# A nanobody against the helical face of a DUF3572 protein

An arginine marked one side of the binding site on the target, a DUF3572 family protein from Rhodobacterales. In the starting complex it formed both backbone hydrogen bonds and a salt bridge with a designed nanobody, beside a patch of nonpolar side chains carried on helices.

Target sequence: MKKEIAQEKAIAALVWLSSDDALTGQFLGASGLSVEDMRAAIAKGDHGFLSAVVEFISQDDAWVVEAAGAIGLTPDEFVTLRQVMLGRSATHWT

Starting nanobody sequence: EVQLVESGGGLVQPGGSLRLSCAASGFLSSNAIIAWFRQAPGKEREGVSGIVLLVDLTYYADSVKGRFTISSDNAKNTVYLQMNSLRPEDTAVYYCARISPSSFDNIPRAQADYWGKGTLVTVSS

Structure prediction before any mutation:
Amino acid sequence: MKKEIAQEKAIAALVWLSSDDALTGQFLGASGLSVEDMRAAIAKGDHGFLSAVVEFISQDDAWVVEAAGAIGLTPDEFVTLRQVMLGRSATHWT
Amino acid sequence: EVQLVESGGGLVQPGGSLRLSCAASGFLSSNAIIAWFRQAPGKEREGVSGIVLLVDLTYYADSVKGRFTISSDNAKNTVYLQMNSLRPEDTAVYYCARISPSSFDNIPRAQADYWGKGTLVTVSS
Repeated sequence: MKKEIAQEKAIAALVWLSSDDALTGQFLGASGLSVEDMRAAIAKGDHGFLSAVVEFISQDDAWVVEAAGAIGLTPDEFVTLRQVMLGRSATHWT
Repeated sequence: EVQLVESGGGLVQPGGSLRLSCAASGFLSSNAIIAWFRQAPGKEREGVSGIVLLVDLTYYADSVKGRFTISSDNAKNTVYLQMNSLRPEDTAVYYCARISPSSFDNIPRAQADYWGKGTLVTVSS
């Protein structure tokens, strides 16, 4: 998964999350981010907070299934998305 | 109920600029993503830009990237499309719309559930 596609999917995951006020509140509380922090980061071209969104969703298997479905990914592809958002290429094992 | 009203269309020479506005009512209560679409004569409607209002994150179609800029003014519940370096092929009716979250990764073919009435942009050589 290329970084540009991963960023697009992570944005879609943010939008999915934002459609549920309770989940949005839990994310802000857990991450320590404010809406103002995220807007300021984006104004600078810094999309680093999107990894926190993907990490938050990844805490709960049901959230992963629902979010992945909403953004056009399988759960396995959501795991790949998480790895790319952490700034790592797909892990290889020999 | 969401209502979207476009303004700012008109006639402009190639290389010129226009700024479109999309005023929304119910904006904070109903939508995370606003997009601009255009439809040229004889062509299908296509999405050209989108913005995630919560965080002002933006997306552009390749055909307009570097020339068009989408922005929002949350205090006025208004989304703008600044169109620079206009070309005759940009001639179209421009619409603002609310799109589904699942459409954000493909703005050109995004599905929308609320549409404005459109504003005509003519770029005449």

Numbering is sequential along each chain and follows no antibody scheme. The arginine, R39, met L53, L54 and D56 in the binder's CDR2 loop. Target V15 lay against binder I33, V52 and P101, while binder D105 in CDR3 paired with target K9.

All structures and binding effects described here came from computation, not experiment. Each mutant was built on and compared with the best design up to that point, called the parent.

## CDR2 beside I11 and I42

The L57V replacement shortened a CDR2 leucine that rested against target I11 and I42. The mutant was predicted to bind more tightly and became the parent. Valine kept both contacts, binder N31 gained hydrogen bonds to target S18 and the V15 backbone, and binder L54 reached target L14, although binder V55 left target M38. The compact side chain probably let neighboring residues settle more comfortably.

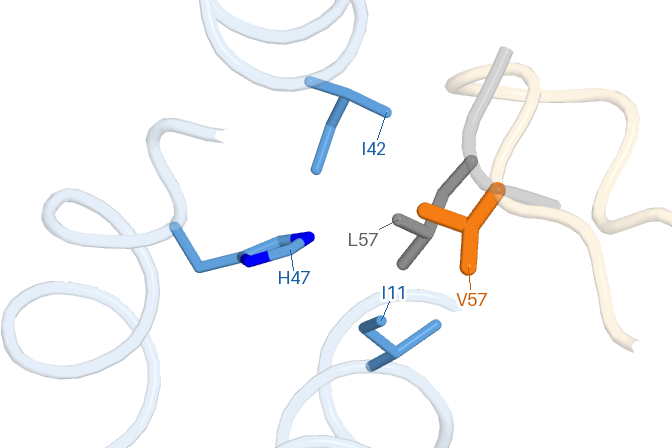
L57V beside target I11, I42 and H47, with the old side chain in gray, the new one in orange and target residues in blue. These views use one predicted model apiece and draw its polar contacts as dashes; the text goes by what most predictions agree on, which may be fewer bonds.

## CDR3 near K9 and I71

Binder D105 lay against target E8 and K9, forming a salt bridge with the lysine, and D105Y exchanged it for tyrosine. This was expected to reduce affinity, so aspartate stayed. The pose shifted, the ring met target A12, and binder N31 changed hydrogen-bond partners. A nonpolar contact apparently could not repay the loss of the charge pair.

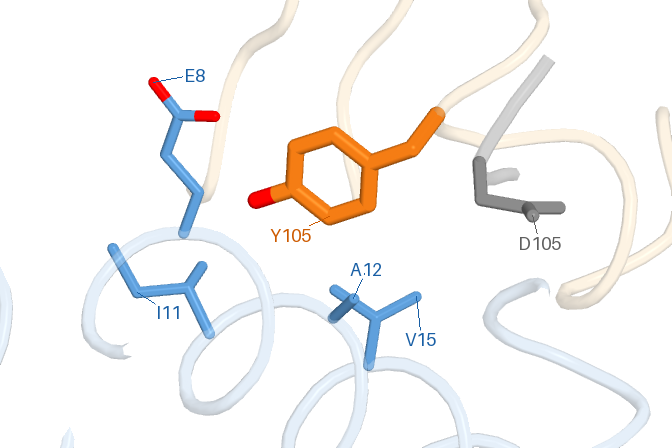
D105Y near target E8, I11, A12 and V15, with the old binder laid onto the new pose.

S102V altered a binder serine that touched target I71 and shared a backbone-to-backbone hydrogen bond with A70. Weaker binding was predicted, and the mutant was set aside. Valine still touched I71, but the hydrogen bond was gone. Branching close to the main chain restricts its conformation, which may explain how a side-chain replacement cost a backbone interaction.

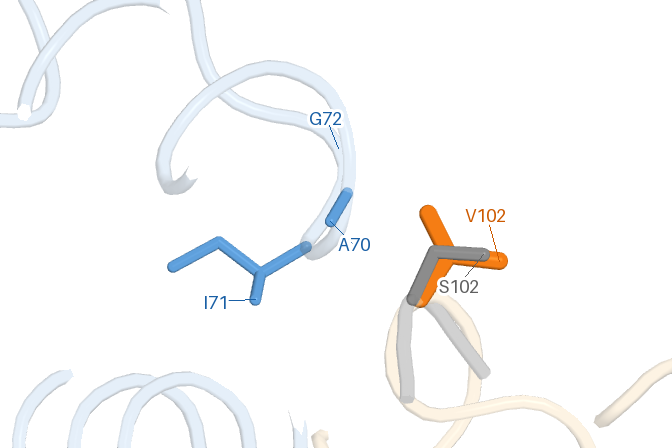
S102V beside target A70, I71 and G72.

## CDR2 between V15 and R39

V52A trimmed a binder valine that contacted target I11 in the parent. The replacement was expected to enhance affinity and was carried forward with L57V. In a shifted pose, alanine lay against target V15, while binder N31 traded its earlier hydrogen bonds for ones to target D21 and the S19 backbone. Removing bulk seemed to permit a better seating of the whole nanobody.

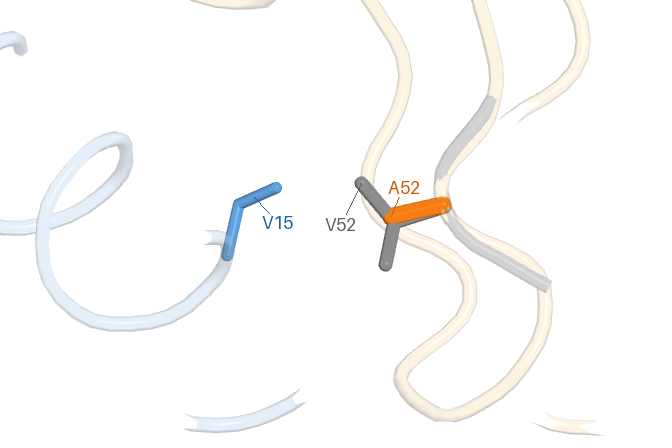
V52A beside target V15, with the old binder superimposed on the new pose.

Binder V57 now touched target I11, V15 and I42, and V57L restored the starting leucine. The mutant was predicted to bind far more weakly and was dropped. No reliable bound arrangement emerged, so contacts could not explain the result. Leucine had been accommodated in the starting design, suggesting that the pose adopted with A52 left less room for it.

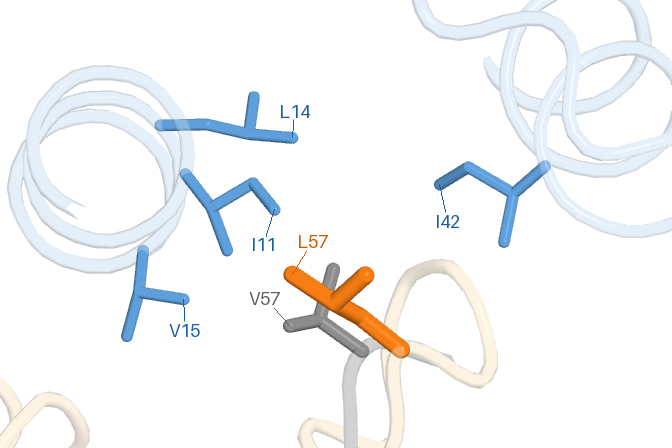
V57L with target I11, L14, V15 and I42.

L54F put a ring in place of the binder leucine that touched target S18 and V35 and hydrogen-bonded to R39 through its backbone. Affinity was expected to fall, and leucine was retained. Phenylalanine kept those interactions and added target T24 and M38, but binder N31 moved from target S19 and D21 to S18. The wider contact may have come at the expense of the neighboring loop's fit.

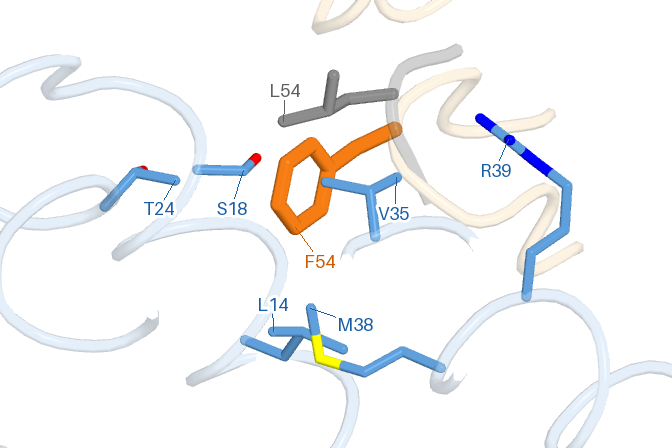
L54F among target L14, S18, T24, V35, M38 and R39.

V57E introduced a charge where the binder's valine met target I11, V15 and I42. Much weaker binding was predicted, leaving the parent unchanged. The nanobody could not be placed on the target with confidence. A carboxylate among these hydrocarbon side chains would probably have given up its water without finding a polar partner.

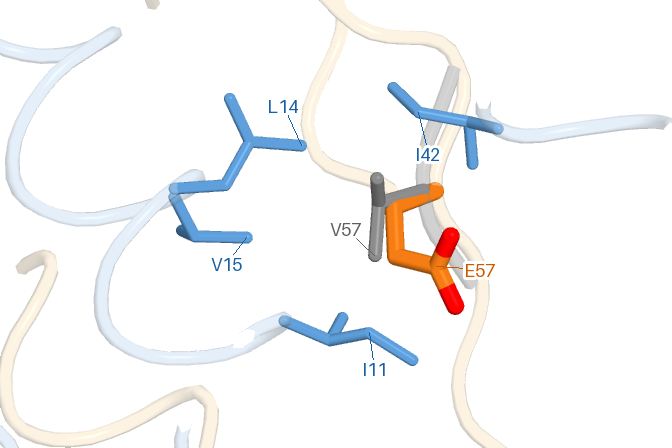
V57E near target I11, L14, V15 and I42.

## CDR3 over V15

F104W enlarged the binder aromatic residue that lay on target V15. This mutant was predicted to bind more tightly, and W104 joined A52 and V57 in the parent. Tryptophan covered target A12 as well as V15, while binder V57 lost touch with target I11. Alanine leaves a low spot on a helix, and the broad indole plausibly covered it better than a phenyl ring could.

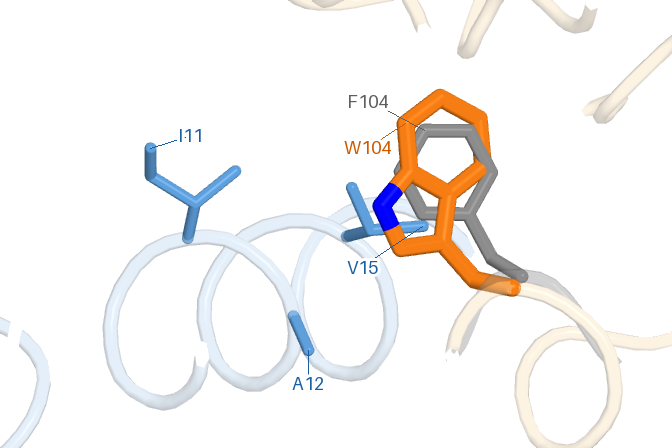
F104W beside target I11, A12 and V15.

## CDR2 along the nonpolar patch and the arginine

V57W placed the same large side chain where the binder's valine contacted target V15 and I42. It was expected to reduce affinity sharply and was not kept. With no dependable pose to inspect, the cause remained uncertain, though crowding would agree with the result for leucine.

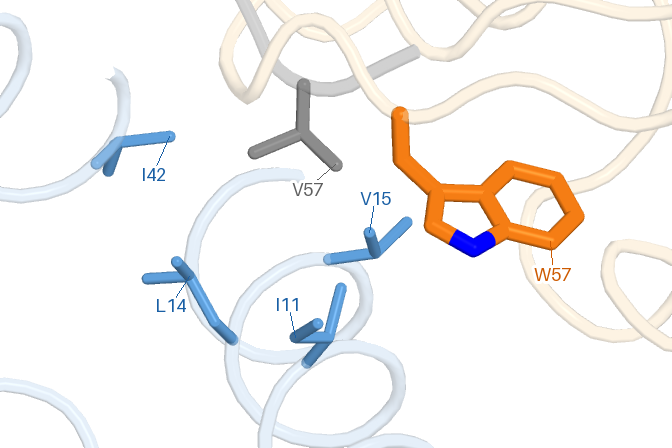
V57W with target I11, L14, V15 and I42.

Binder A52 rested on target V15, and A52I gave it a larger, branched side chain. The prediction was for far weaker binding, so alanine remained. Isoleucine reached target I11 as well as V15, but binder N31 lost its hydrogen bonds to target S19 and D21. Those bonds had appeared when valine gave way to alanine, suggesting that bulk here opposed the seating they required.

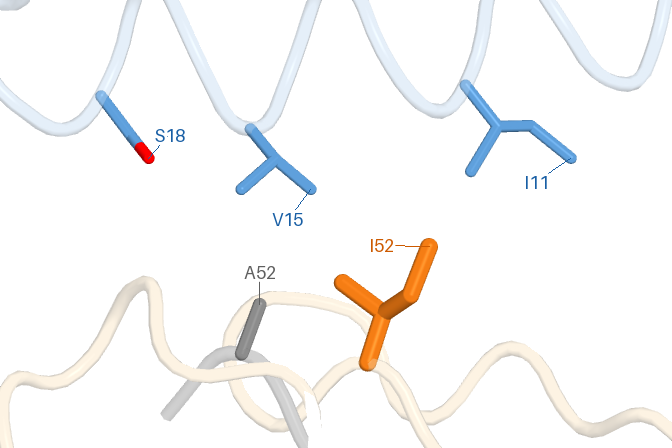
A52I near target I11, V15 and S18.

L54P substituted proline for the binder leucine lying against target S18 and V35. A large reduction in affinity was expected, and the mutant was discarded. Proline retained V35 and the backbone bond to target R39 but lost S18, and neighboring binder L53 lost its own bond to R39. The short, constrained ring probably both covered less surface and distorted the loop.

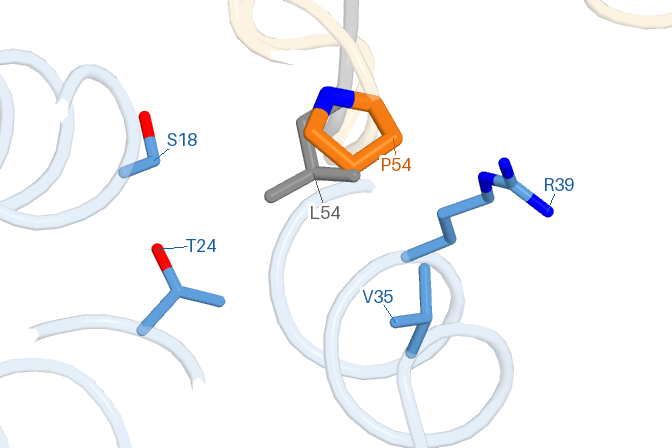
L54P among target S18, T24, V35 and R39.

L53P put proline one position earlier, where the binder's leucine engaged target R39 only through its backbone. The mutant was predicted to bind more weakly and was not adopted. That hydrogen bond survived, but binder D56 lost its salt bridge to R39 and binder N31 left target S19. The cost seemed to be indirect, passed along through the shape of the loop.

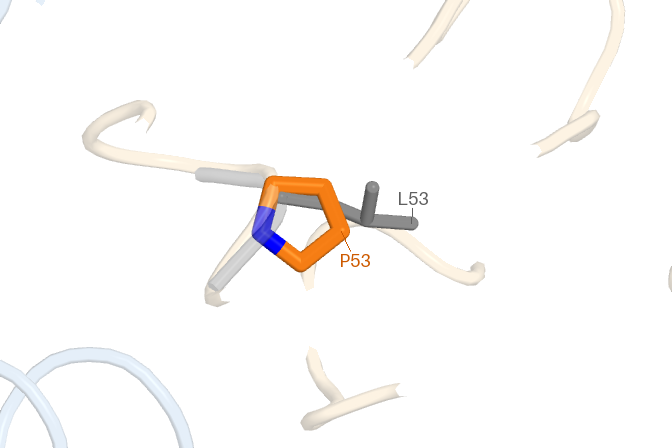
L53P, with no target residue close enough to be drawn.

D56Q removed the charge from the binder aspartate that lay against target R39 and formed a salt bridge with it. Predicted affinity was essentially unchanged, and the parent was kept. Glutamine still touched the arginine, although the salt bridge and the backbone bond from binder L53 were absent. This charge pair may have earned little more than it cost to draw the charges out of water.

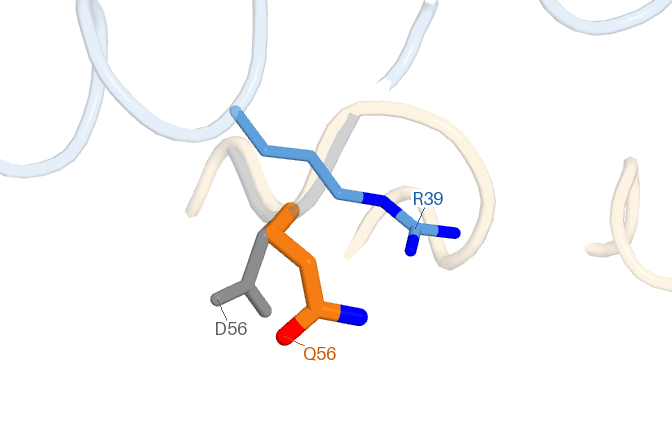
D56Q beside target R39.

In L54W, tryptophan replaced the binder leucine that touched target S18 and V35. Binding was predicted to be much weaker, and leucine again stayed. The indole kept S18, and the backbone still bonded to target R39, but contact with V35 disappeared, as did that between binder P101 and target W16. Taken with phenylalanine and proline, this suggested a space suited to leucine's size and shape.

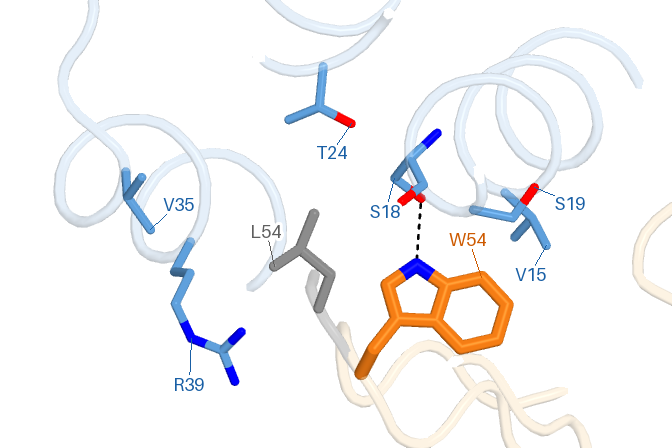
L54W among target V15, S18, S19, T24, V35 and R39.

V57F set a phenyl ring where the binder's valine met target V15 and I42. The replacement was expected to reduce affinity greatly and was left out. Phenylalanine reached target I11, L14, I42, H47 and F49, while binder D56 parted from target R39 and binder V55 from target S18. Since D56Q had lost the salt bridge without evident cost, displacement of CDR2 by the ring was the likelier cause.

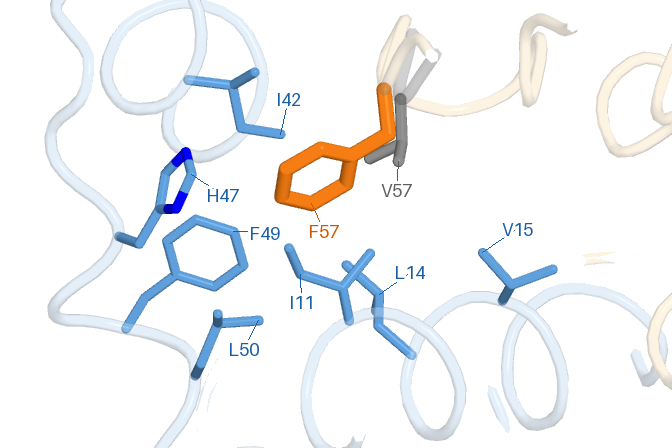
V57F among target I11, L14, V15, I42, H47, F49 and L50.

## CDR3 and CDR1 around V15 and S19

P101I replaced the binder's CDR3 proline, which sat against target W16 and S19. The mutant was predicted to bind far more weakly, so proline was retained. Isoleucine kept both contacts and added target V15, yet binder N31, V55 and S102 lost interactions with target D21, S18 and A70, respectively. Proline's rigidity and compactness may have supported the fit well beyond its own position.

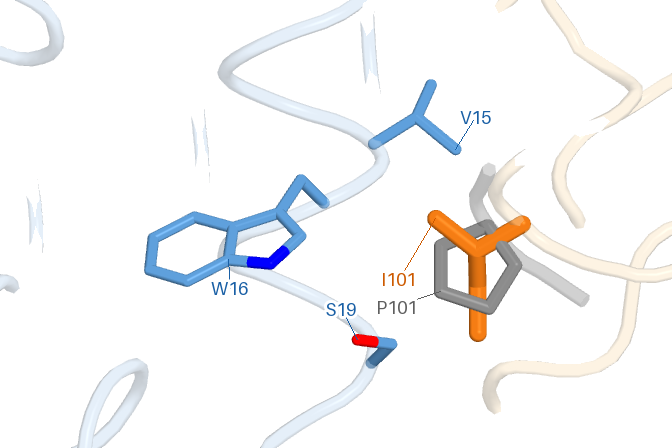
P101I beside target V15, W16 and S19.

I33V shortened the binder's CDR1 isoleucine, which leaned on target V15. This was expected to reduce affinity and was not carried forward. Valine only grazed V15, and nearby contacts rearranged, with binder V55 leaving target L14 and S18 and meeting R39. Isoleucine's extra carbon apparently supplied the necessary reach.

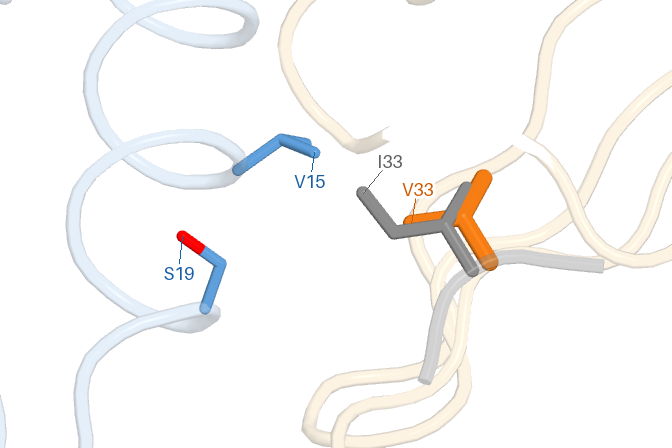
I33V near target V15 and S19.

I33S put a small polar residue in place of the same isoleucine against target V15. Weaker binding was predicted, and the parent stood. Serine made scant contact with V15, while binder V55 lost target S18 and binder P101 lost target W16. Both replacements at this position pointed to the value of a side chain long enough to meet V15.

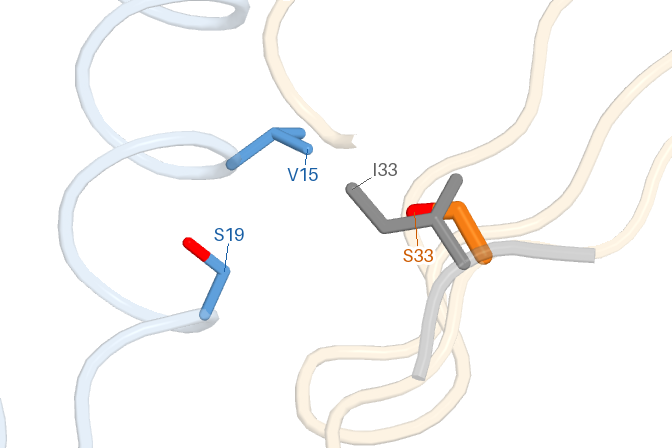
I33S near target V15 and S19.

## The whole interface

The best design of the series was V52A/L57V/F104W. It was predicted to bind far more tightly than the starting nanobody, and its interface was modelled with confidence.

Final nanobody sequence: EVQLVESGGGLVQPGGSLRLSCAASGFLSSNAIIAWFRQAPGKEREGVSGIALLVDVTYYADSVKGRFTISSDNAKNTVYLQMNSLRPEDTAVYYCARISPSSWDNIPRAQADYWGKGTLVTVSS

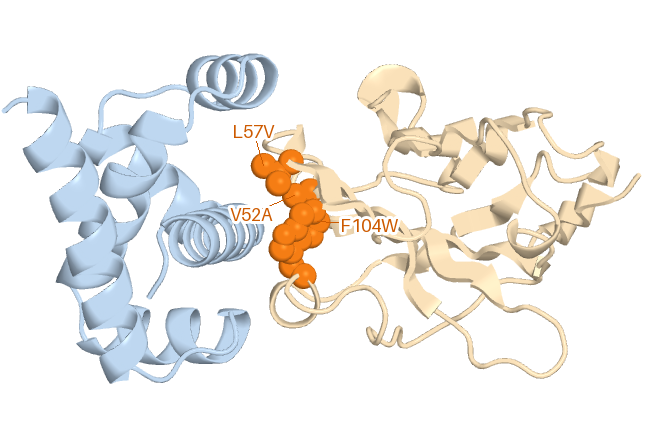
The final complex, with the target in pale blue, the binder in pale orange and the side chains that differ from the start as orange spheres.

The predictions favored a binder that surrounded target V15 with nonpolar side chains of closely matched size: a small alanine at 52, a compact valine at 57, a full-length isoleucine at 33, and a broad tryptophan at 104 that also covered target A12. Leucine suited binder position 54, between target S18 and V35, and proline suited 101, against target W16 and S19.

Among the polar contacts, they favored aspartate at 105 facing target K9, serine at 102 beside target A70, and a CDR2 backbone able to hydrogen-bond to target R39, whereas the charge at binder 56 appeared dispensable. Binder N31 bonded to target S19 and D21 in the best design, though no replacement tested it directly.

They disfavored bulk at binder 52 and 57, a negative charge at 57, aromatic rings at 54, proline at 53 or 54, and shorter side chains at 33. Several larger residues touched more of the target and were still predicted to bind more weakly, so added contact appeared worthwhile only when the rest of the interface stayed well seated.